# Edits to a minibinder against holo-[acyl-carrier-protein] synthase

The target was bacterial holo-[acyl-carrier-protein] synthase.

Target sequence: MVAGVGVDLVVVGRVEAALKRWGERLTGRLFTSREREEAARSPHPSASLAARFAAKEAFLKALGSGLFQVPFREIEVIREPSGRPRLELHGSAARLCREKGVKGVHLSLSHDGGVAIAVVVLEV

Starting binder sequence: LLEQLKDAYALFGLELEELKGAEPSELKYVIKKSEFLIDDFKEVAERVEEEGEELSEETKEVAEEVEEVKSEFMEVYEKRLEDLKAQ

The two are predicted to dock like this:
């Protein structure tokens, strides 16, 4: 049963500008070291980070949660060996999902034309 | 509380750059995102005020840094809101 759907759009160039100005204080806070390493290996590192940020925001929207309910780093975007993206939840993010009865979290990412999009579907 | 303030620093920084660079066609969307951030941060700001002198020195320092970036963000937000109304 679908309990929530979240979607978010992020302009890649604006994320790139933010990364340049704010550096490690932004990237180290919003992304895990694994996420940053995976993005760096992508053909389009800034687009990869933008899509991951969109995924975290989409997850919070789907859950009906505010931006400060759980740390952004606890909503980790990883790539399966197939290349398919997945959310891996840690700490308080995982706990919040259990409290809300979430049984499955589904993620789809895409980017084109300078825009990244993420869709999250929560299953109970 | 300290983790929320560190996230706030990053989120206000990122959203500030989105506001500054928003094209006219994007402005309504970006302003709505900014308003979500402003509203959600209210609870964090209230906790900072409530705990006051009981905050660690590190938490006080980060809270001050957040207020600095938020101040710049609010200036740009208000300017871009006026830009939207003029469209």

Nothing here was measured; all structures and outcomes were computed predictions.

## Asp7Val + Lys33Tyr + Asp40Phe + Glu72Trp

The complex bearing Asp7Val + Lys33Tyr + Asp40Phe + Glu72Trp was predicted to be far looser than with the starting binder, the first template. Binder Asp7, Lys33 and Glu72 had formed salt bridges with target Arg29, Glu57 and Arg21, respectively, while binder Asp40 had hydrogen-bonded to the target backbone. No reliable binding arrangement emerged, possibly because uncharged, greasier side chains could not replace these links.

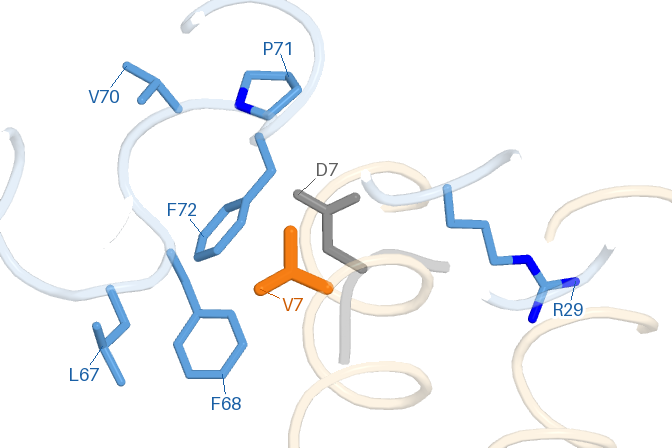
Asp7Val, with the old side chain gray, the new one orange, and target residues including Arg29, Phe68 and Phe72 blue. Throughout, dashed lines are the polar contacts of just the one model drawn; the text counts only contacts that most of the models share.

## Glu17Pro

Judged against the template, the Glu17Pro design's predicted hold was far looser. In the binder's first helix, Glu17 had engaged target Ala18, Arg21 and Trp22. Proline lacks a carboxylate and disrupts helices, either of which might explain why the design could not be placed with confidence.

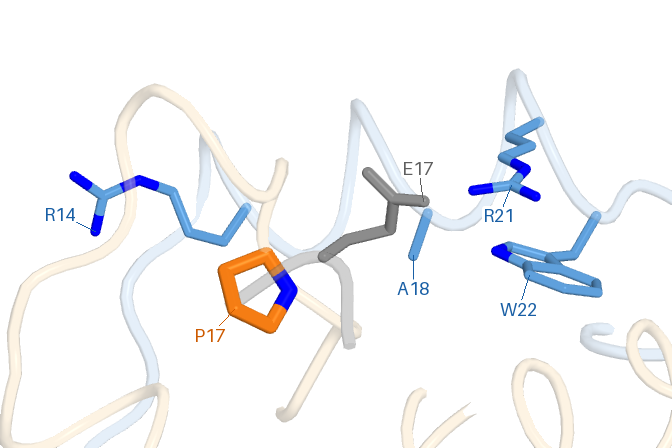
Glu17Pro overlaid on the template's pose, beside target Ala18, Arg21 and Trp22.

## Tyr9Phe + Leu16Trp + Gly21Tyr + Phe41Trp

Following Tyr9Phe + Leu16Trp + Gly21Tyr + Phe41Trp, the complex showed severely impaired predicted binding. Binder Tyr9 had rested against target Trp22 and Arg25, and the backbone of binder Gly21 had hydrogen-bonded to target Arg14. The added bulk may have caused crowding, but the modelled complex was too uncertain to tell.

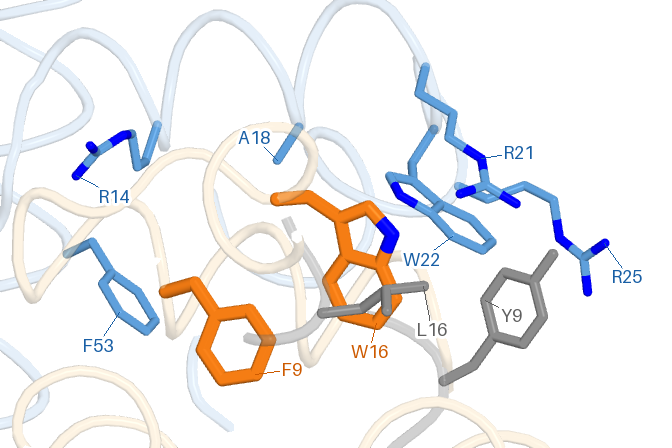
Tyr9Phe + Leu16Trp overlaid on the template's pose, near target Arg21, Trp22 and Arg25.

## Glu3Asp + Phe41Ile

The Glu3Asp + Phe41Ile design was predicted to be about as good a binder as the template, and was not adopted. Binder Asp3 kept the salt bridge to target Arg29, and binder Ile41 still met target Phe68, suggesting that a shorter acid and a nonaromatic hydrophobe sufficed.

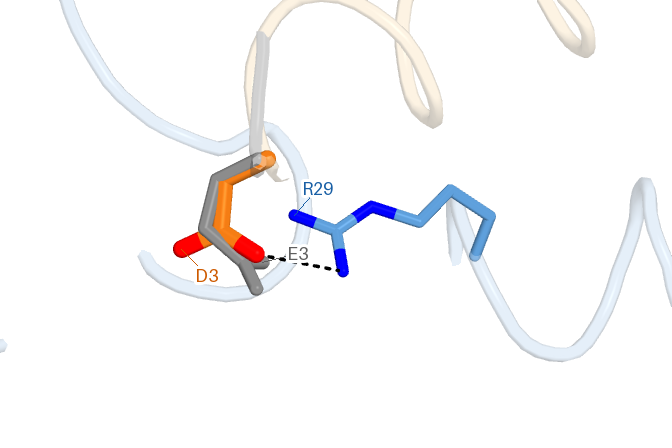
Glu3Asp beside target Arg29.

## Asp7Trp + Gly21Glu + Asp40Thr + Val69Leu

Placed in the template, Asp7Trp + Gly21Glu + Asp40Thr + Val69Leu shifted predicted binding very unfavorably. Binder Asp7 and Asp40 had hydrogen-bonded to the backbone of target Phe72 and Leu67, respectively. Tryptophan may have been too large for the former site, but no dependable structure resulted and no edit could be singled out.

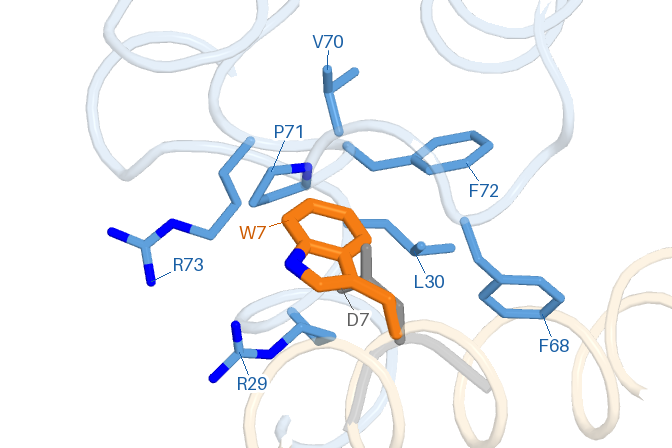
Asp7Trp overlaid on the template's pose, among target Arg29, Phe68 and Phe72.

## Gln4Arg + Glu17Asn + Glu18Gln + Val44Ser

The complex bearing Gln4Arg + Glu17Asn + Glu18Gln + Val44Ser was expected to be much looser than the template's. Binder Arg4 and Ser44 only grazed target Phe68, which their predecessors had engaged, and binder Asn17 lost glutamate's polar links to target Arg21 and Trp22. Binder Gln18 newly reached target Val10 and the Val11 backbone, apparently without compensating.

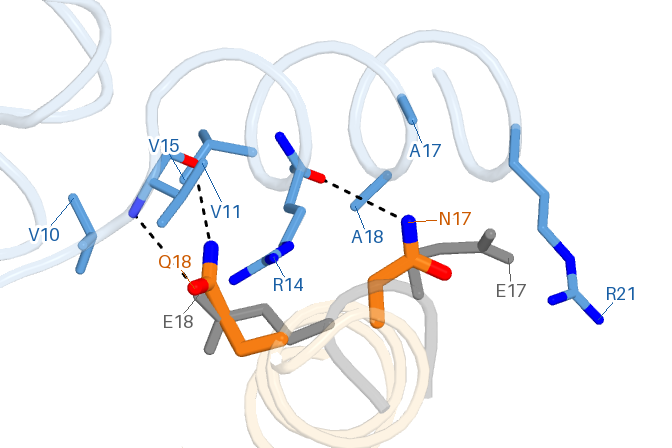
Glu17Asn + Glu18Gln near target Val10, Val11, Arg14 and Arg21.

## Ala8Met + Tyr9Asp + Leu37Gly + Glu65Asp

Against the template, the computed hold of Ala8Met + Tyr9Asp + Leu37Gly + Glu65Asp was far weaker. Binder Ala8 and Leu37 had both touched target Phe68, while binder Tyr9 had covered target Trp22. Removing the leucine and tyrosine plausibly cost hydrophobic packing, although the design's placement remained unresolved.

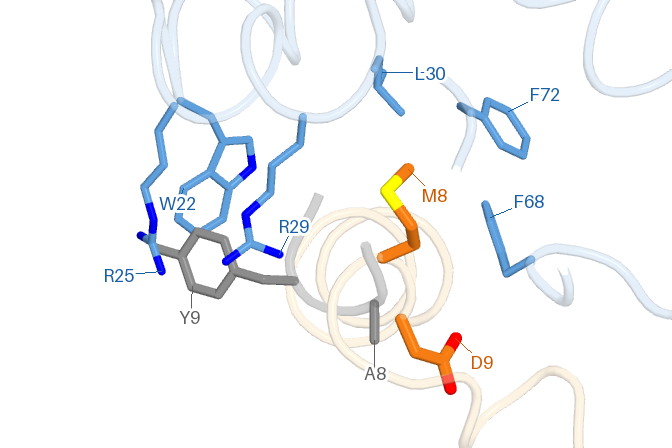
Ala8Met + Tyr9Asp near target Trp22, Arg25 and Phe68.

## Phe36Arg

Following Phe36Arg, the complex showed improved predicted binding, and this design became the template. In the binder's second helix, Phe36 had made no lasting target contact. Arginine lay against target Leu67 and hydrogen-bonded to the Ser65 backbone. Its reach and hydrogen-bonding tip probably outweighed any repulsion from nearby target Lys61.

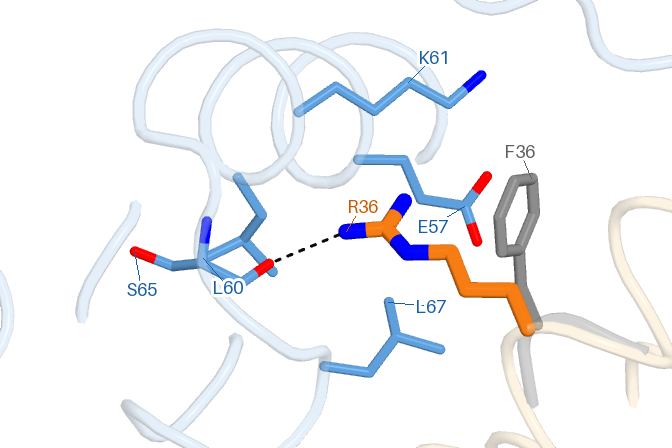
Phe36Arg beside target Lys61, Ser65 and Leu67.

## Leu11Phe + Glu65Tyr

The Leu11Phe + Glu65Tyr design was modelled as a far worse binder than the template. Binder Leu11 had nestled among target Leu30, Phe53, Phe68 and Phe72; phenylalanine lost the first two and met target Leu67 instead, suggesting a poorer fit. Binder Tyr65 still touched target Arg25 but without the salt bridge, so either edit could have been responsible.

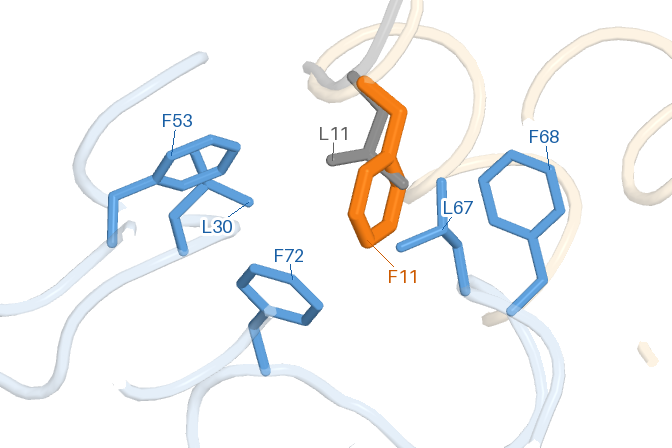
Leu11Phe among target Leu30, Phe53, Leu67, Phe68 and Phe72.

## Lys6Glu + Asp7Gln

Placed in the template, Lys6Glu + Asp7Gln shifted predicted binding favorably, and both edits were carried forward. Reversing the charge at binder position 6 added a salt bridge to target Arg25. Binder Gln7, whose amide both donates and accepts hydrogen bonds, kept aspartate's bond to the target backbone at Phe72 and added others at Leu67 and Val70. Together these gains seemingly outweighed the lost salt bridges from binder positions 3 and 7 to target Arg29.

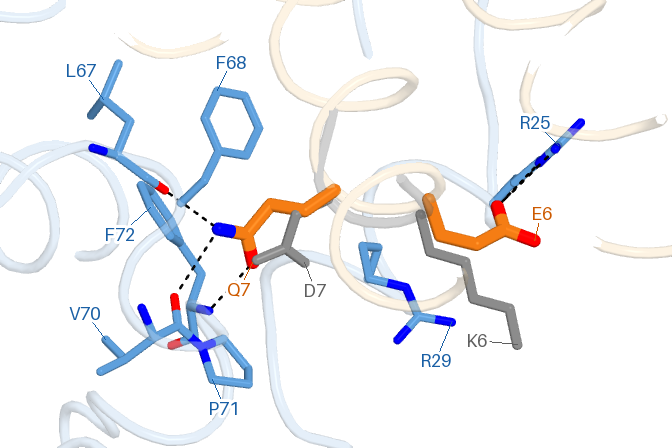
Lys6Glu + Asp7Gln near target Arg25, Arg29, Leu67, Val70 and Phe72.

## Tyr9His + Leu14Met + Glu18Met + Phe41Tyr

The complex bearing Tyr9His + Leu14Met + Glu18Met + Phe41Tyr was predicted to be tighter than the template's, and this design took over as template. Binder Met14 exchanged target Ala18 for Val15, while binder Met18 added target Val10 and Phe53. Binder His9 and Tyr41 kept their predecessors' partners. Flexible methionines may have filled the hydrophobic patch better, though neither was tested alone.

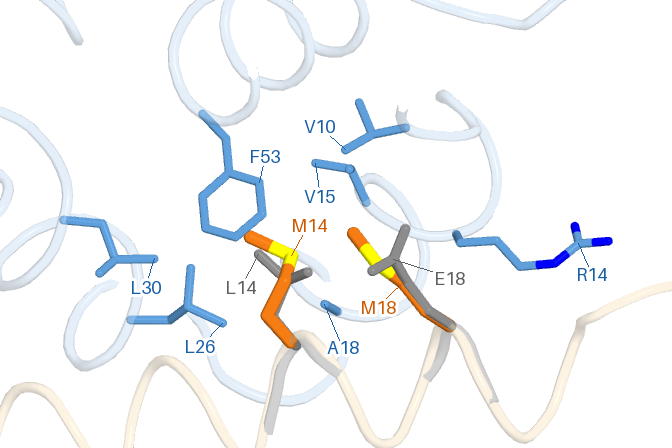
Leu14Met + Glu18Met among target Val10, Val15, Leu26 and Phe53.

## Ala10Leu

Judged against the template, the Ala10Leu design's predicted hold was much looser. Binder Ala10 had fitted against target Leu26, Arg29 and Leu30, and leucine lost the arginine contact. Binder Glu6 and His9 also lost their links to target Arg25, as though the larger side chain had wedged the first helix away.

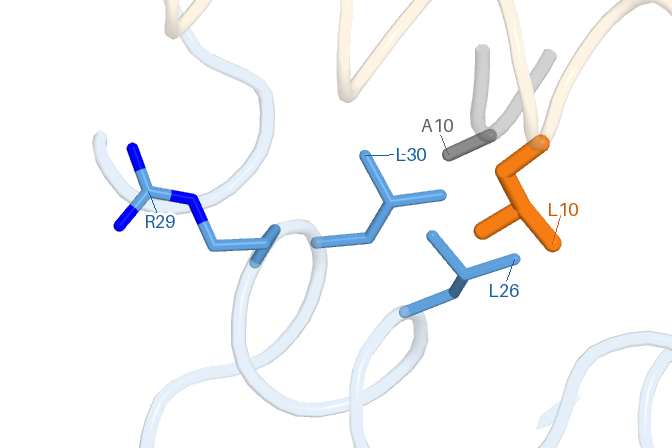
Ala10Leu against target Leu26, Arg29 and Leu30.

## Gln7Ser

Following Gln7Ser, the complex showed greatly impaired computed binding. Serine still touched target Phe68 but lost glutamine's hydrogen bonds to the target backbone at Leu67, Val70 and Phe72. Although polar, it was probably too short to reach them.

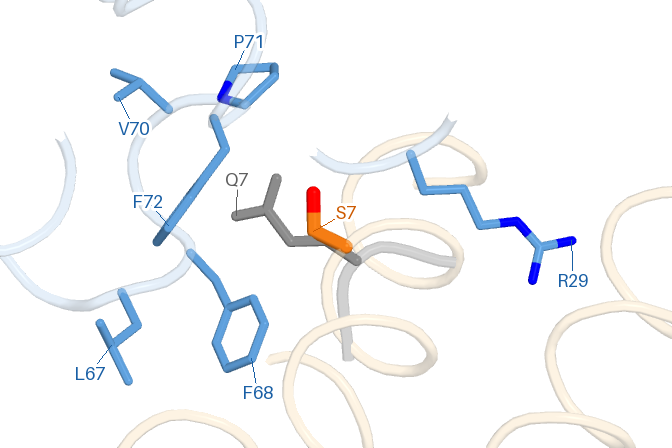
Gln7Ser beside target Leu67, Phe68, Val70 and Phe72.

## Glu6Val + Glu17Asp + Lys33Arg + Leu37Val

The Glu6Val + Glu17Asp + Lys33Arg + Leu37Val design was predicted to be a worse binder than the template. Binder Val6 and Asp17 lacked the earlier salt bridges to target Arg25 and Arg21, and binder Val37 fell short of target Phe68. These losses offered the likeliest explanation, since binder Arg33 preserved the bridges to target Asp8 and Glu57.

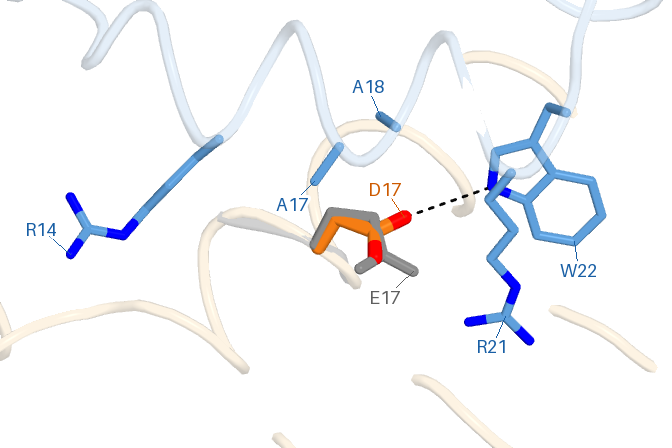
Glu17Asp near target Ala18, Arg21 and Trp22.

## Ala10Leu + Glu15Phe

Placed in the template, Ala10Leu + Glu15Phe shifted predicted binding unfavorably. Binder Leu10 and Leu11 both lost contact with target Leu30. The setback was milder than with Ala10Leu alone, perhaps because binder Phe15 touched target Phe53 and removed a negative charge near target Glu57.

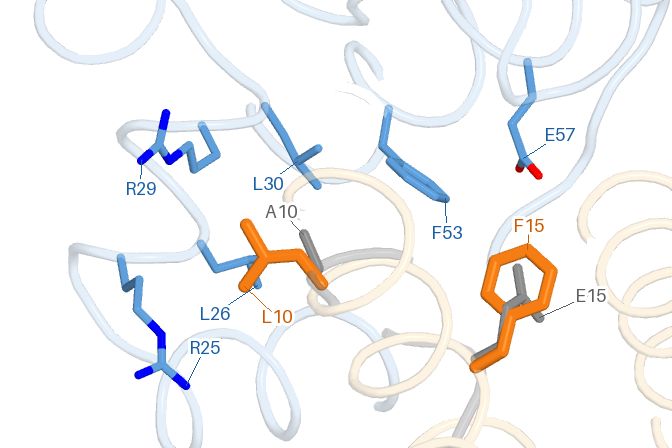
Ala10Leu + Glu15Phe near target Leu26, Arg29, Phe53 and Glu57.

## Glu6Lys + Gln7Asp + Gly13Ala + Tyr41Phe

The complex bearing Glu6Lys + Gln7Asp + Gly13Ala + Tyr41Phe was expected to be about as tight as with the template, which was retained. Reverting binder positions 6 and 7 sacrificed bonds to target Arg25, Leu67 and Val70 but restored salt bridges to target Arg29. Binder Ala13 also settled against target Trp22, so gains and losses may have cancelled.

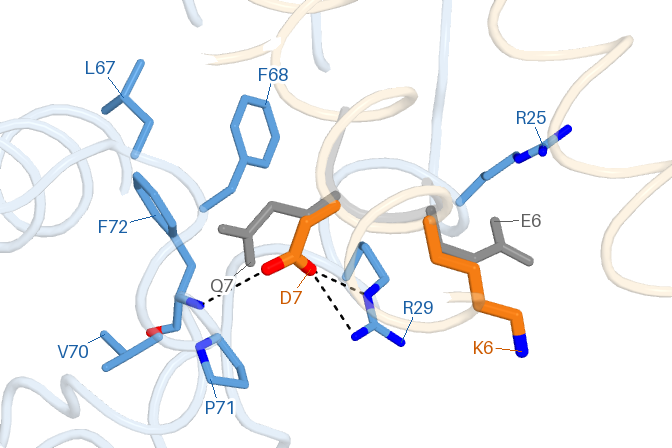
Glu6Lys + Gln7Asp near target Arg25, Arg29 and Phe72.

## Glu23Asp

Against the template, the Glu23Asp design's predicted hold was neither appreciably firmer nor looser, and the edit was not kept. Either acid in this binder loop only brushed target Arg14, consistent with a peripheral position.

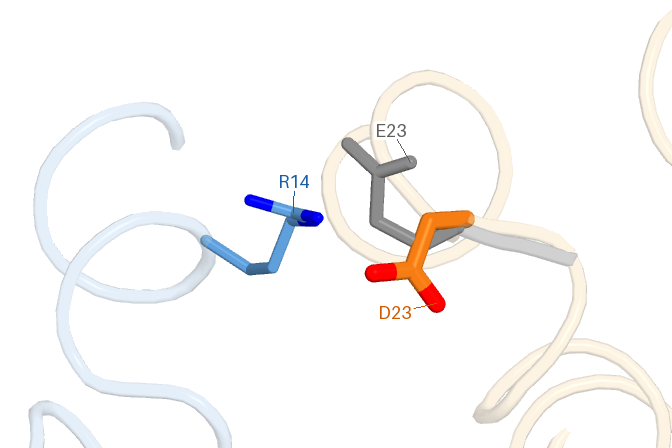
Glu23Asp near target Arg14.

## The final design and the target's preferences

The best design carried Lys6Glu + Asp7Gln + Tyr9His + Leu14Met + Glu18Met + Phe36Arg + Phe41Tyr. It was predicted to bind far better than the starting binder, with a confidently modelled interface.

Final binder sequence: LLEQLEQAHALFGMELEMLKGAEPSELKYVIKKSERLIDDYKEVAERVEEEGEELSEETKEVAEEVEEVKSEFMEVYEKRLEDLKAQ

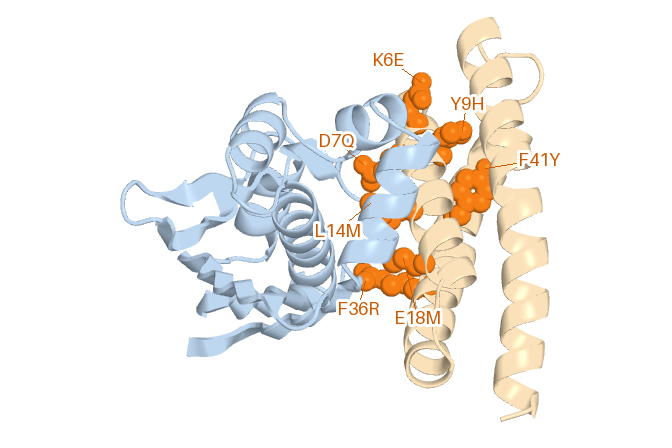
The final complex, with the target pale blue, the binder pale orange and side chains differing from the start as orange spheres.

The predictions favored a first helix with a closely fitted hydrophobic face: small Ala10, aliphatic Leu11 and, as part of a joint edit, Met14 and Met18 against target Phe53. Binder position 7 appeared to need a polar group able to reach the target backbone; glutamine served, as did aspartate in combination, whereas serine did not. On the binder's second helix, Arg36 was favored beside target Ser65 and Leu67, with Leu37, Asp40, Val44 and a more tolerant position 41 surrounding target Phe68.

The favored designs also matched charges, setting binder Glu6 and Glu17 opposite target Arg25 and Arg21, and binder Lys33 opposite target Asp8 and Glu57. The predictions argued against leucine at binder position 10, proline at 17 and, less certainly, phenylalanine at 11 or smaller side chains at 37 and 44.